# Editing a minibinder against the sulfur carrier protein ThiS

The surface covered by this minibinder was a patch of strands and loops on ThiS, a sulfur carrier protein from Hydrogenovibrio. It had a hydrophobic middle and a polar, partly charged rim.

Target sequence: MGKQLIEVVLNGDAMACKEGESLAAFLERLGYPADDFATAINETFVPRSDYDNRQLQPGDTIEVVVPMQGG

Starting binder: GPDAGYPPETREMLRHMRAVARFAASVRVEAAIFVREIEGASPERADALERKARDFRRAWRMLAGPEPNPDIDRQFELIRELKAQ

Modelled complex:
């Protein structure tokens, strides 16, 4: 019914997501490409096949790495 | 802090390098755990396991470049054997 917003950290920036939102849904709505990134939550690698099942929790720290990064 | 003596662009580079190193270490640990999961799996899971192994391989290539990861190689070896059952 009425879902609350929670706060997570993405690449050092605080942002809101819906309570119970999966990592998959979160990354999709932020515009991340379908295949060309890797993700960790709280310093632990999350394989892409787990994205639909990983529900975001308040305070999750999410790191996304894309290929061909500068430097 | 450990970066306090460096210019801002150098500090950002060092932070990124440490993040990549932590990420690669995590992939290494998780890949070894996944080998054990595959060893206990039934053949009907082979396609799902292969998708997850490809996730490990893609991440490792992004983080470690050409360096081989023996646990990821072992994942694919075991999945091939599982499909042959």
């Amino acid at each position: 019914m009425g879902k609350q917003l929670i706060e997570v950290v993405l690449n050092g920036d605080a942002m809101a997501c819906k309570e119970g939102e999966s990592l998959a849904a979160f990354l999709e709505r932020l515009g991340y490409p379908a295949d060309d990134f890797a993700t960790a939550i709280n310093e632990t690698f999350v394989p892409r096949s787990d994205y639909d099942n990983r529900q975001l929790q308040p305070g999750d720290t999410i790191e996304v790495v894309v290929p061909m990064q500068g430097g | 802090g450990p970066d306090a003596g460096y210019p801002p662009e150098t500090r950002e580079m060092l932070r990124h390098m440490r993040a990549v190193a932590r990420f690669a270490a995590s992939v290494r640990v998780e890949a070894a755990i996944f080998v054990r999961e595959i060893e206990g799996a039934s053949p009907e899971r082979a396609d799902a396991l292969e998708r997850k192994a490809r996730d490990f391989r893609r991440a490792w290539r992004m983080l470690a470049g050409p360096e081989p990861n023996p646990d990821i190689d072992r994942q694919f070896e075991l999945i091939r054997e599982l499909k042959a059952q």

The binder's first helix lay across the target's Ala38, Ala40, Phe45 and Val65, while its second reached Phe45, Pro47, Arg48 and Ser49. Every structure and binding outcome here was predicted by computer, not measured.

Each trial edited the parent, meaning the best design so far. Edited residues always belong to the binder, and the residues they touch to the target.

## Trial 1: K52E/F56Y

Lys52 had rested on Pro47 and formed a salt bridge with Asp50, while Phe56 lay against Phe45 and Pro47. The edits were predicted to destabilize the complex severely. No reliable binding arrangement emerged. Glutamate may have repelled Asp50, or the tyrosine hydroxyl may have suited its nonpolar surroundings poorly.

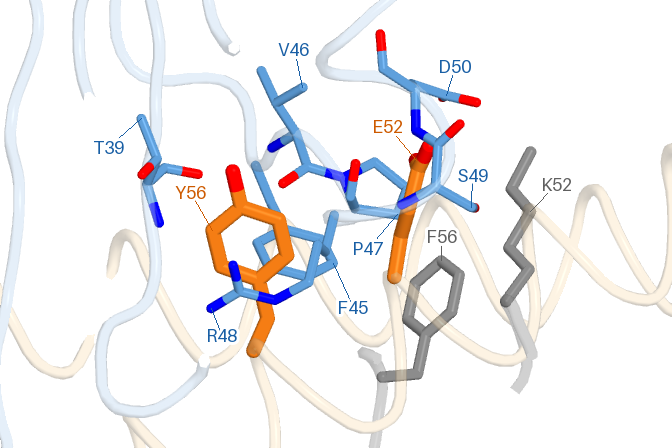
K52E/F56Y overlaid on the parent's pose near Phe45, Pro47 and Asp50, with old side chains gray, new ones orange and target residues blue. Each close-up shows one of several predicted models, with close polar atoms joined by dashes; only those that persist from model to model count as bonds in the text.

## Trial 2: F23L/K52P/F56L

Phe23 had covered Ala38, Thr39, Ala40, Phe45 and Val65, and Lys52 and Phe56 again started against Pro47. Predicted affinity was higher, and this variant became the parent. Leu23 kept its predecessor's partners except Phe45, Leu56 touched Phe45, and Pro52 only grazed Ser49. The binder's Arg51 and Leu63 newly met the target's Ser49 and Ala38, respectively. Smaller hydrophobic side chains may have let the helices settle better, though no edit could be credited alone.

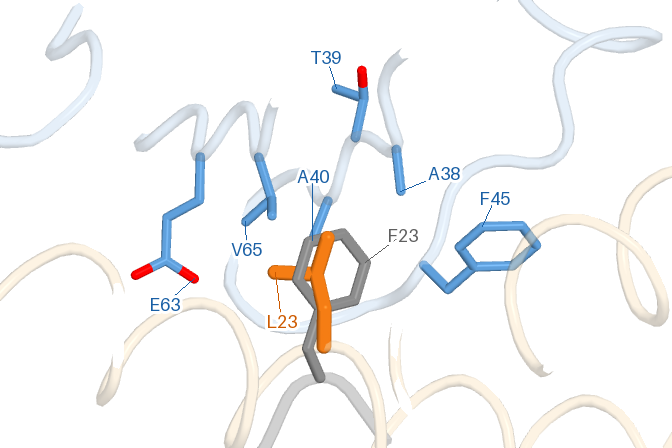
F23L beside the target's Ala38, Thr39, Ala40 and Val65.

## Trial 3: R15S/L56W/M62W

Arg15 had no lasting partner, Leu56 touched Phe45, and Met62 lay on Asp36, Phe37 and Pro67. A large predicted loss followed, leaving no dependable model of the complex. The tryptophans were plausibly too bulky for these sites.

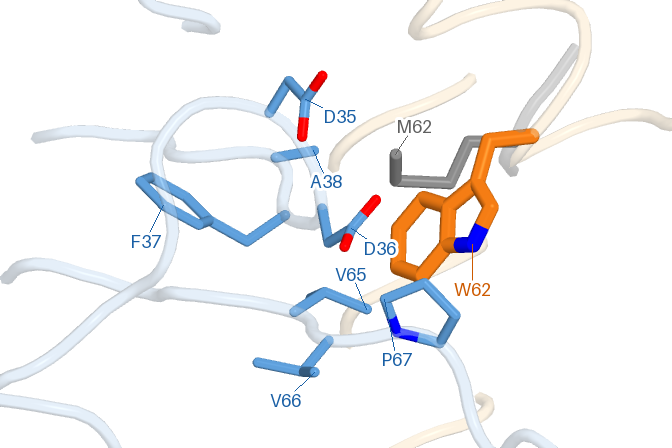
M62W near the target's Asp36, Phe37 and Pro67.

## Trial 4: P52K

Pro52 had only brushed Ser49. Restoring lysine was predicted to improve binding, and the edit was carried forward. Lys52 leaned on Pro47 again, without the earlier salt bridge, while the binder's Arg51 and Arg58 let go of the target's Ser49 and Asp35. Lysine's long aliphatic stem probably helped, as may the removal of proline from a helix. In hindsight, the previous gain likely came from one or both leucines.

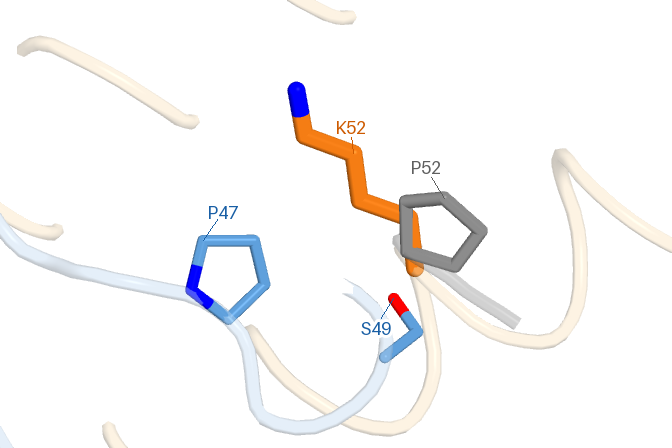
P52K beside the target's Pro47 and Ser49.

## Trial 5: V20I/E30A/D55H

Val20 had skimmed Val65, and Glu30 touched Thr44. Asp55 sat against Pro47 and Arg48, hydrogen bonding to the backbone of Arg48 and Ser49 and to the serine side chain. The predicted effect was strongly negative. The binder found no convincing placement, perhaps because histidine could not reproduce the aspartate's hydrogen bonds.

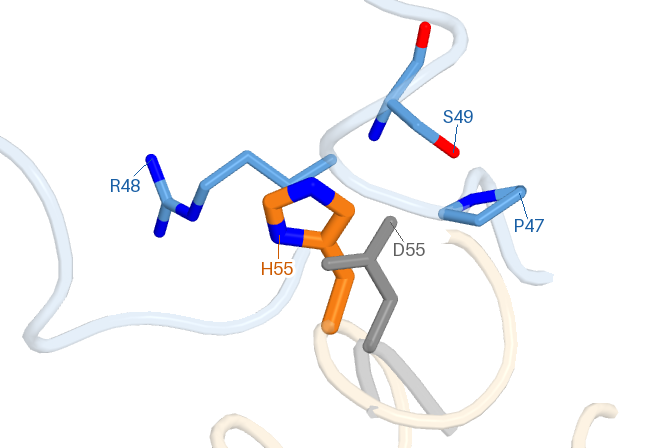
D55H overlaid on the parent's pose at Pro47, Arg48 and Ser49.

## Trial 6: H16E/K52I/A59F

His16 had touched Met68, Lys52 touched Pro47, and Ala59 lay against Phe45. Predicted affinity was far lower, with no trustworthy structure. One possible cause was a phenyl ring forced into a space that had held only a methyl group.

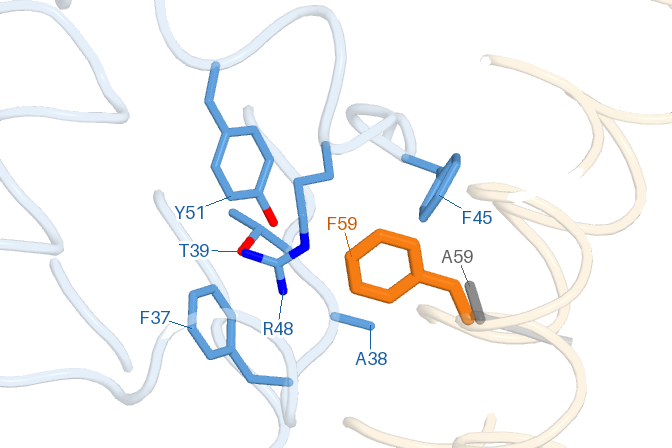
A59F overlaid on the parent's pose near Phe37, Ala38 and Phe45.

## Trial 7: S26V/L56M

Ser26 had hydrogen bonded to the backbone of Glu43 and Phe45, and both it and Leu56 touched Phe45. This pair was predicted to impair binding. Val26 nestled against Glu43, Thr44 and Phe45, and Met56 still reached Phe45. Added packing apparently did not repay the lost hydrogen bonds, although methionine may have shared the blame.

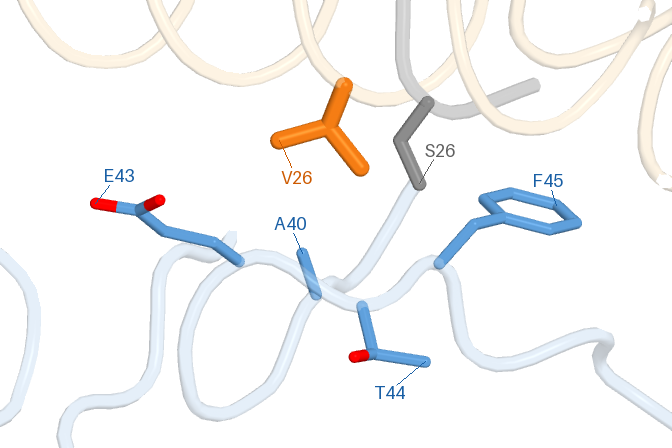
S26V beside the target's Glu43, Thr44 and Phe45.

## Trial 8: L23E/E30R/K52S

Leu23 had covered Ala38, Thr39, Ala40 and Val65, with Glu30 on Thr44 and Lys52 on Pro47. The result was a heavy predicted loss, and the binder's position became uncertain. Burying glutamate on the hydrophobic patch, near the target's Glu63, was a likely cost.

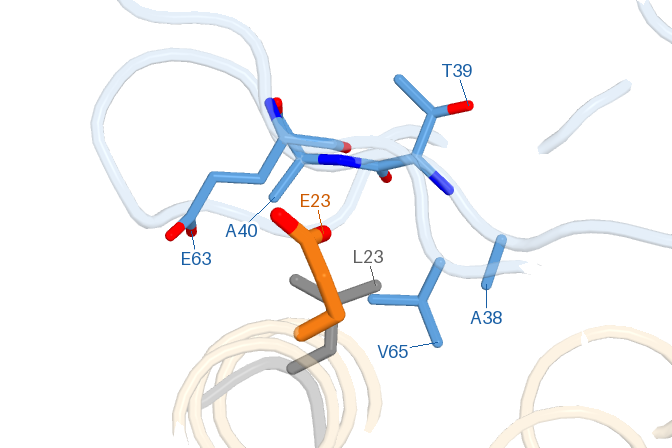
L23E overlaid on the parent's pose near Ala40, Glu63 and Val65.

## Trial 9: H16Q/R45E

His16 had rested on Met68, and the binder's Arg45 had no steady partner. Predicted affinity was essentially unchanged, so the parent stayed. Gln16 touched Val65 and hydrogen bonded to the Val66 backbone, while the binder's Glu45 remained unengaged. The binder's Arg15 also bonded to the target's Asn11 and Val64 backbone. Such polar contacts may merely have replaced bonds to water.

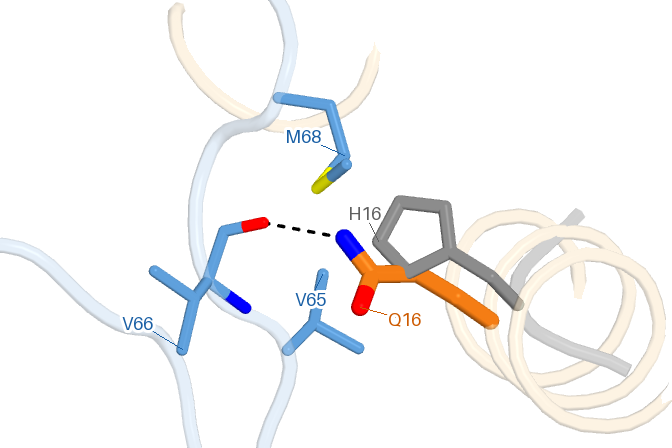
H16Q beside the target's Val65, Val66 and Met68.

## Trial 10: H16T/D55Y

His16 again started on Met68, and Asp55 on the stretch from Pro47 to Ser49. These edits were predicted to destabilize the complex greatly, and no credible arrangement was found. Tyrosine probably could not fit where the short carboxylate had bonded.

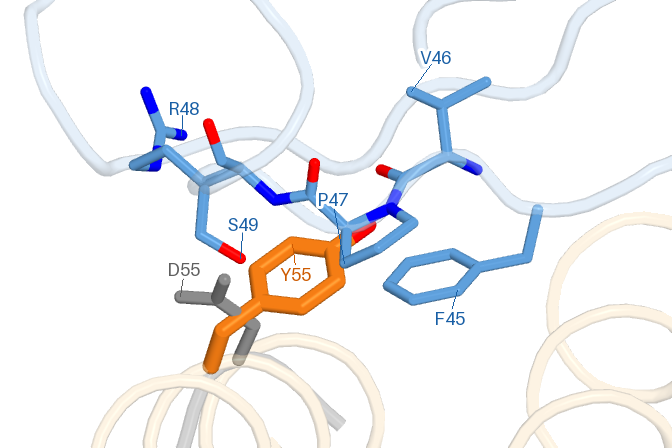
D55Y overlaid on the parent's pose at Pro47, Arg48 and Ser49.

## Trial 11: H16R/A46V

His16 had contacted Met68, whereas Ala46 made no lasting contact. The predicted effect was neutral, and neither edit was kept. Arg16 retained Met68 and hydrogen bonded to the Val66 backbone, while Val46 stayed clear of the target. Position 16 seemed to accept longer polar side chains.

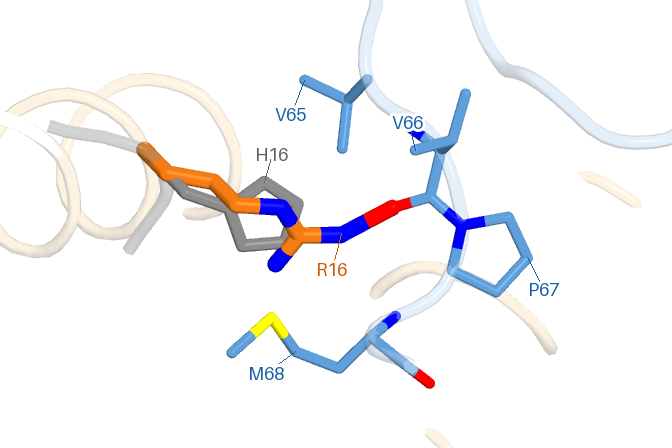
H16R beside the target's Val66 and Met68.

## Trial 12: S26D/D55F/L56V

Ser26 and Asp55 had both bonded to the target's backbone, and Leu56 touched Phe45. Binding was predicted to be badly impaired, with no well-defined complex. Phenylalanine could offer no side-chain hydrogen bonds, aspartate at 26 could not readily donate one, and valine shortened the reach toward Phe45. Any of these could have contributed.

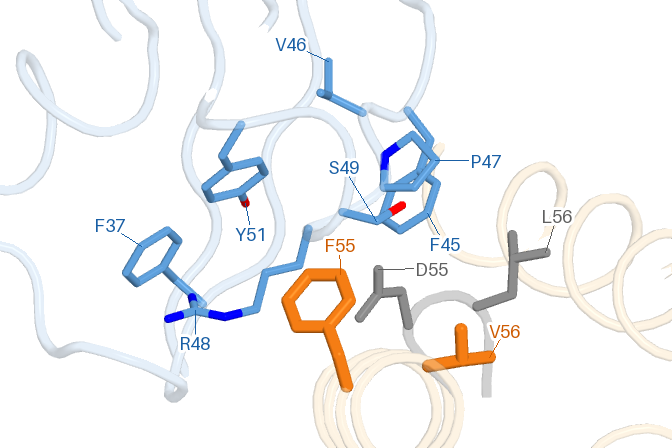
D55F/L56V near the target's Phe45, Pro47, Arg48 and Ser49.

## Trial 13: D55M

Asp55 had been hydrogen bonded to Arg48 and Ser49. This edit alone brought a large predicted loss and left no reliable placement. The carboxylate likely anchored the binder by accepting bonds from exposed backbone NH groups at the start of a short target helix. That would also fit the results with histidine, tyrosine and phenylalanine.

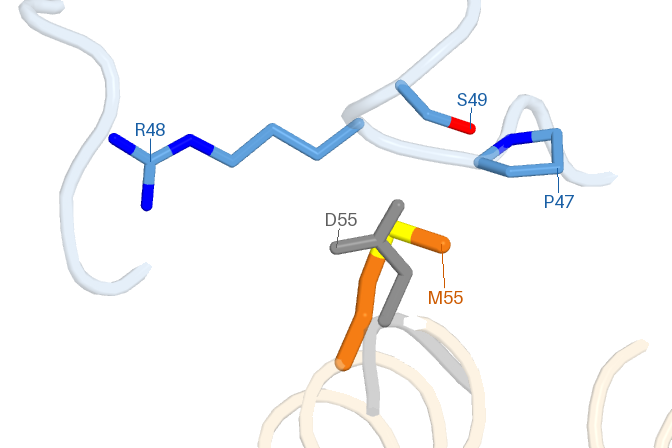
D55M beside the target's Pro47, Arg48 and Ser49.

## Trial 14: L23S

Leu23 had lain over Ala38, Thr39, Ala40 and Val65. Predicted affinity fell sharply. Ser23 scarcely reached Glu63 and Val65, and a new salt bridge from the binder's Arg58 to the target's Asp35 did not compensate. The small polar side chain presumably left the hydrophobic patch underfilled.

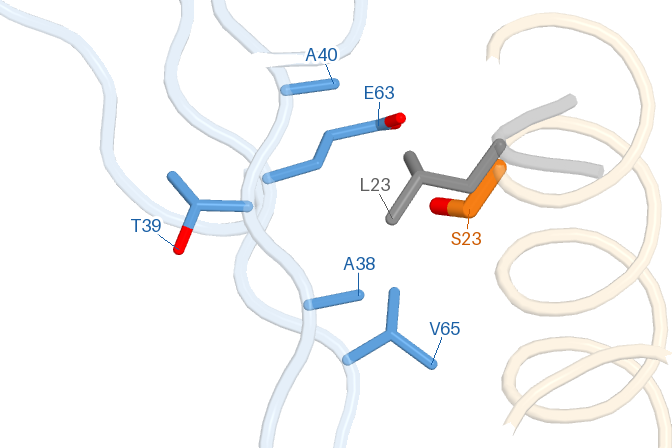
L23S near the target's Ala40, Glu63 and Val65.

## Trial 15: H16I/V27E

His16 had touched Met68, and Val27 lay against Phe45. The predicted effect was very negative, with no convincing bound structure. A charge against the aromatic ring was a plausible cause. However, every variant with isoleucine, threonine or glutamate at 16 had fared poorly, always alongside other edits, so that position could not be excused.

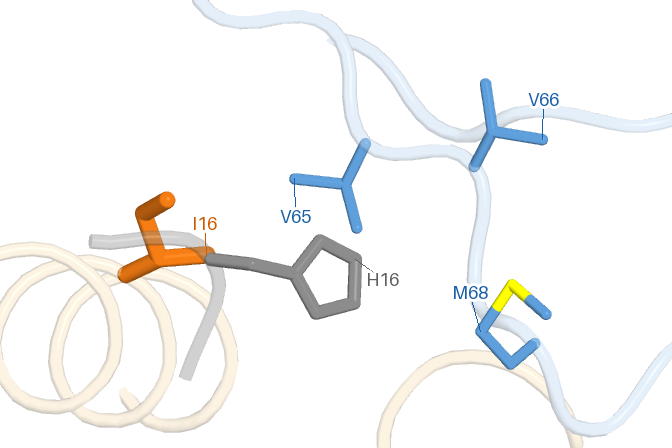
H16I beside the target's Val65, Val66 and Met68.

## Trial 16: A21P/L23I

Ala21 had no steady partner, and Leu23 spanned Ala38, Thr39, Ala40 and Val65. The pair was predicted to stabilize the complex and became the parent. Ile23 touched only Ala40 and Val65, and Pro21 stayed off the target. The binder's Arg15 bonded to the target's Asn11 and Val64 backbone, while its Ser26 lost the bond to Glu43. The helix may have shifted favorably, but the contacts did not settle why, since the same Arg15 bonds had appeared in trial 9 without benefit.

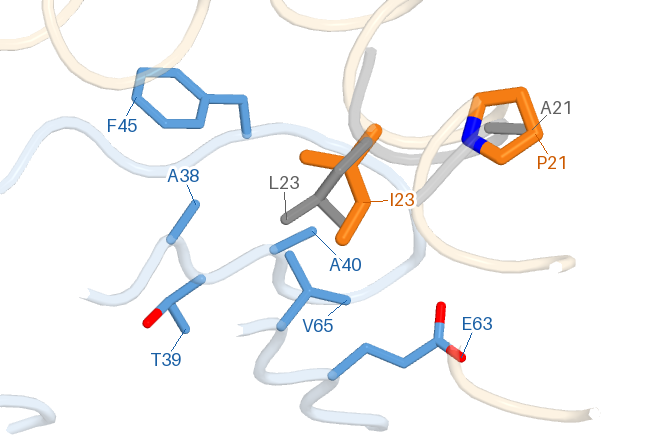
A21P/L23I near the target's Ala40 and Val65.

## What this target wants from a binder

The best design came from trial 16 and differed from the start by A21P/F23I/F56L. Its predicted affinity was far higher than the starting binder's, and its interface was modelled with confidence.

Final binder: GPDAGYPPETREMLRHMRAVPRIAASVRVEAAIFVREIEGASPERADALERKARDLRRAWRMLAGPEPNPDIDRQFELIRELKAQ

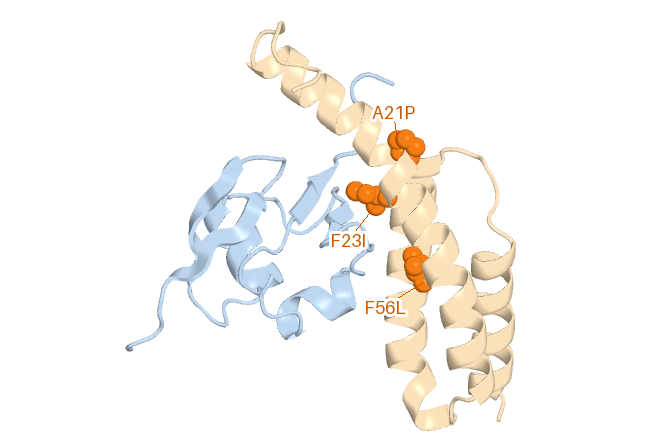
The whole final complex, with the target pale blue, the binder pale orange and side chains that differ from the start as orange spheres.

The predictions most clearly favored aspartate at binder position 55, bonding to the target's Arg48 and Ser49, and a medium-sized aliphatic side chain at 23, over Ala40 and Val65. Lysine at 52, against Pro47, was preferred to proline.

On evidence from combined edits, they also favored surrounding the target's Phe45 with modest side chains: Val27, Leu56, Ala59 and the backbone-bonding Ser26. At the rim, position 16 accommodated histidine, glutamine or arginine.

The predictions argued against replacing the binder's Asp55 or putting serine at 23 and, less directly, against acidic residues at 23 or 27 and bulky rings at 56, 59 or 62.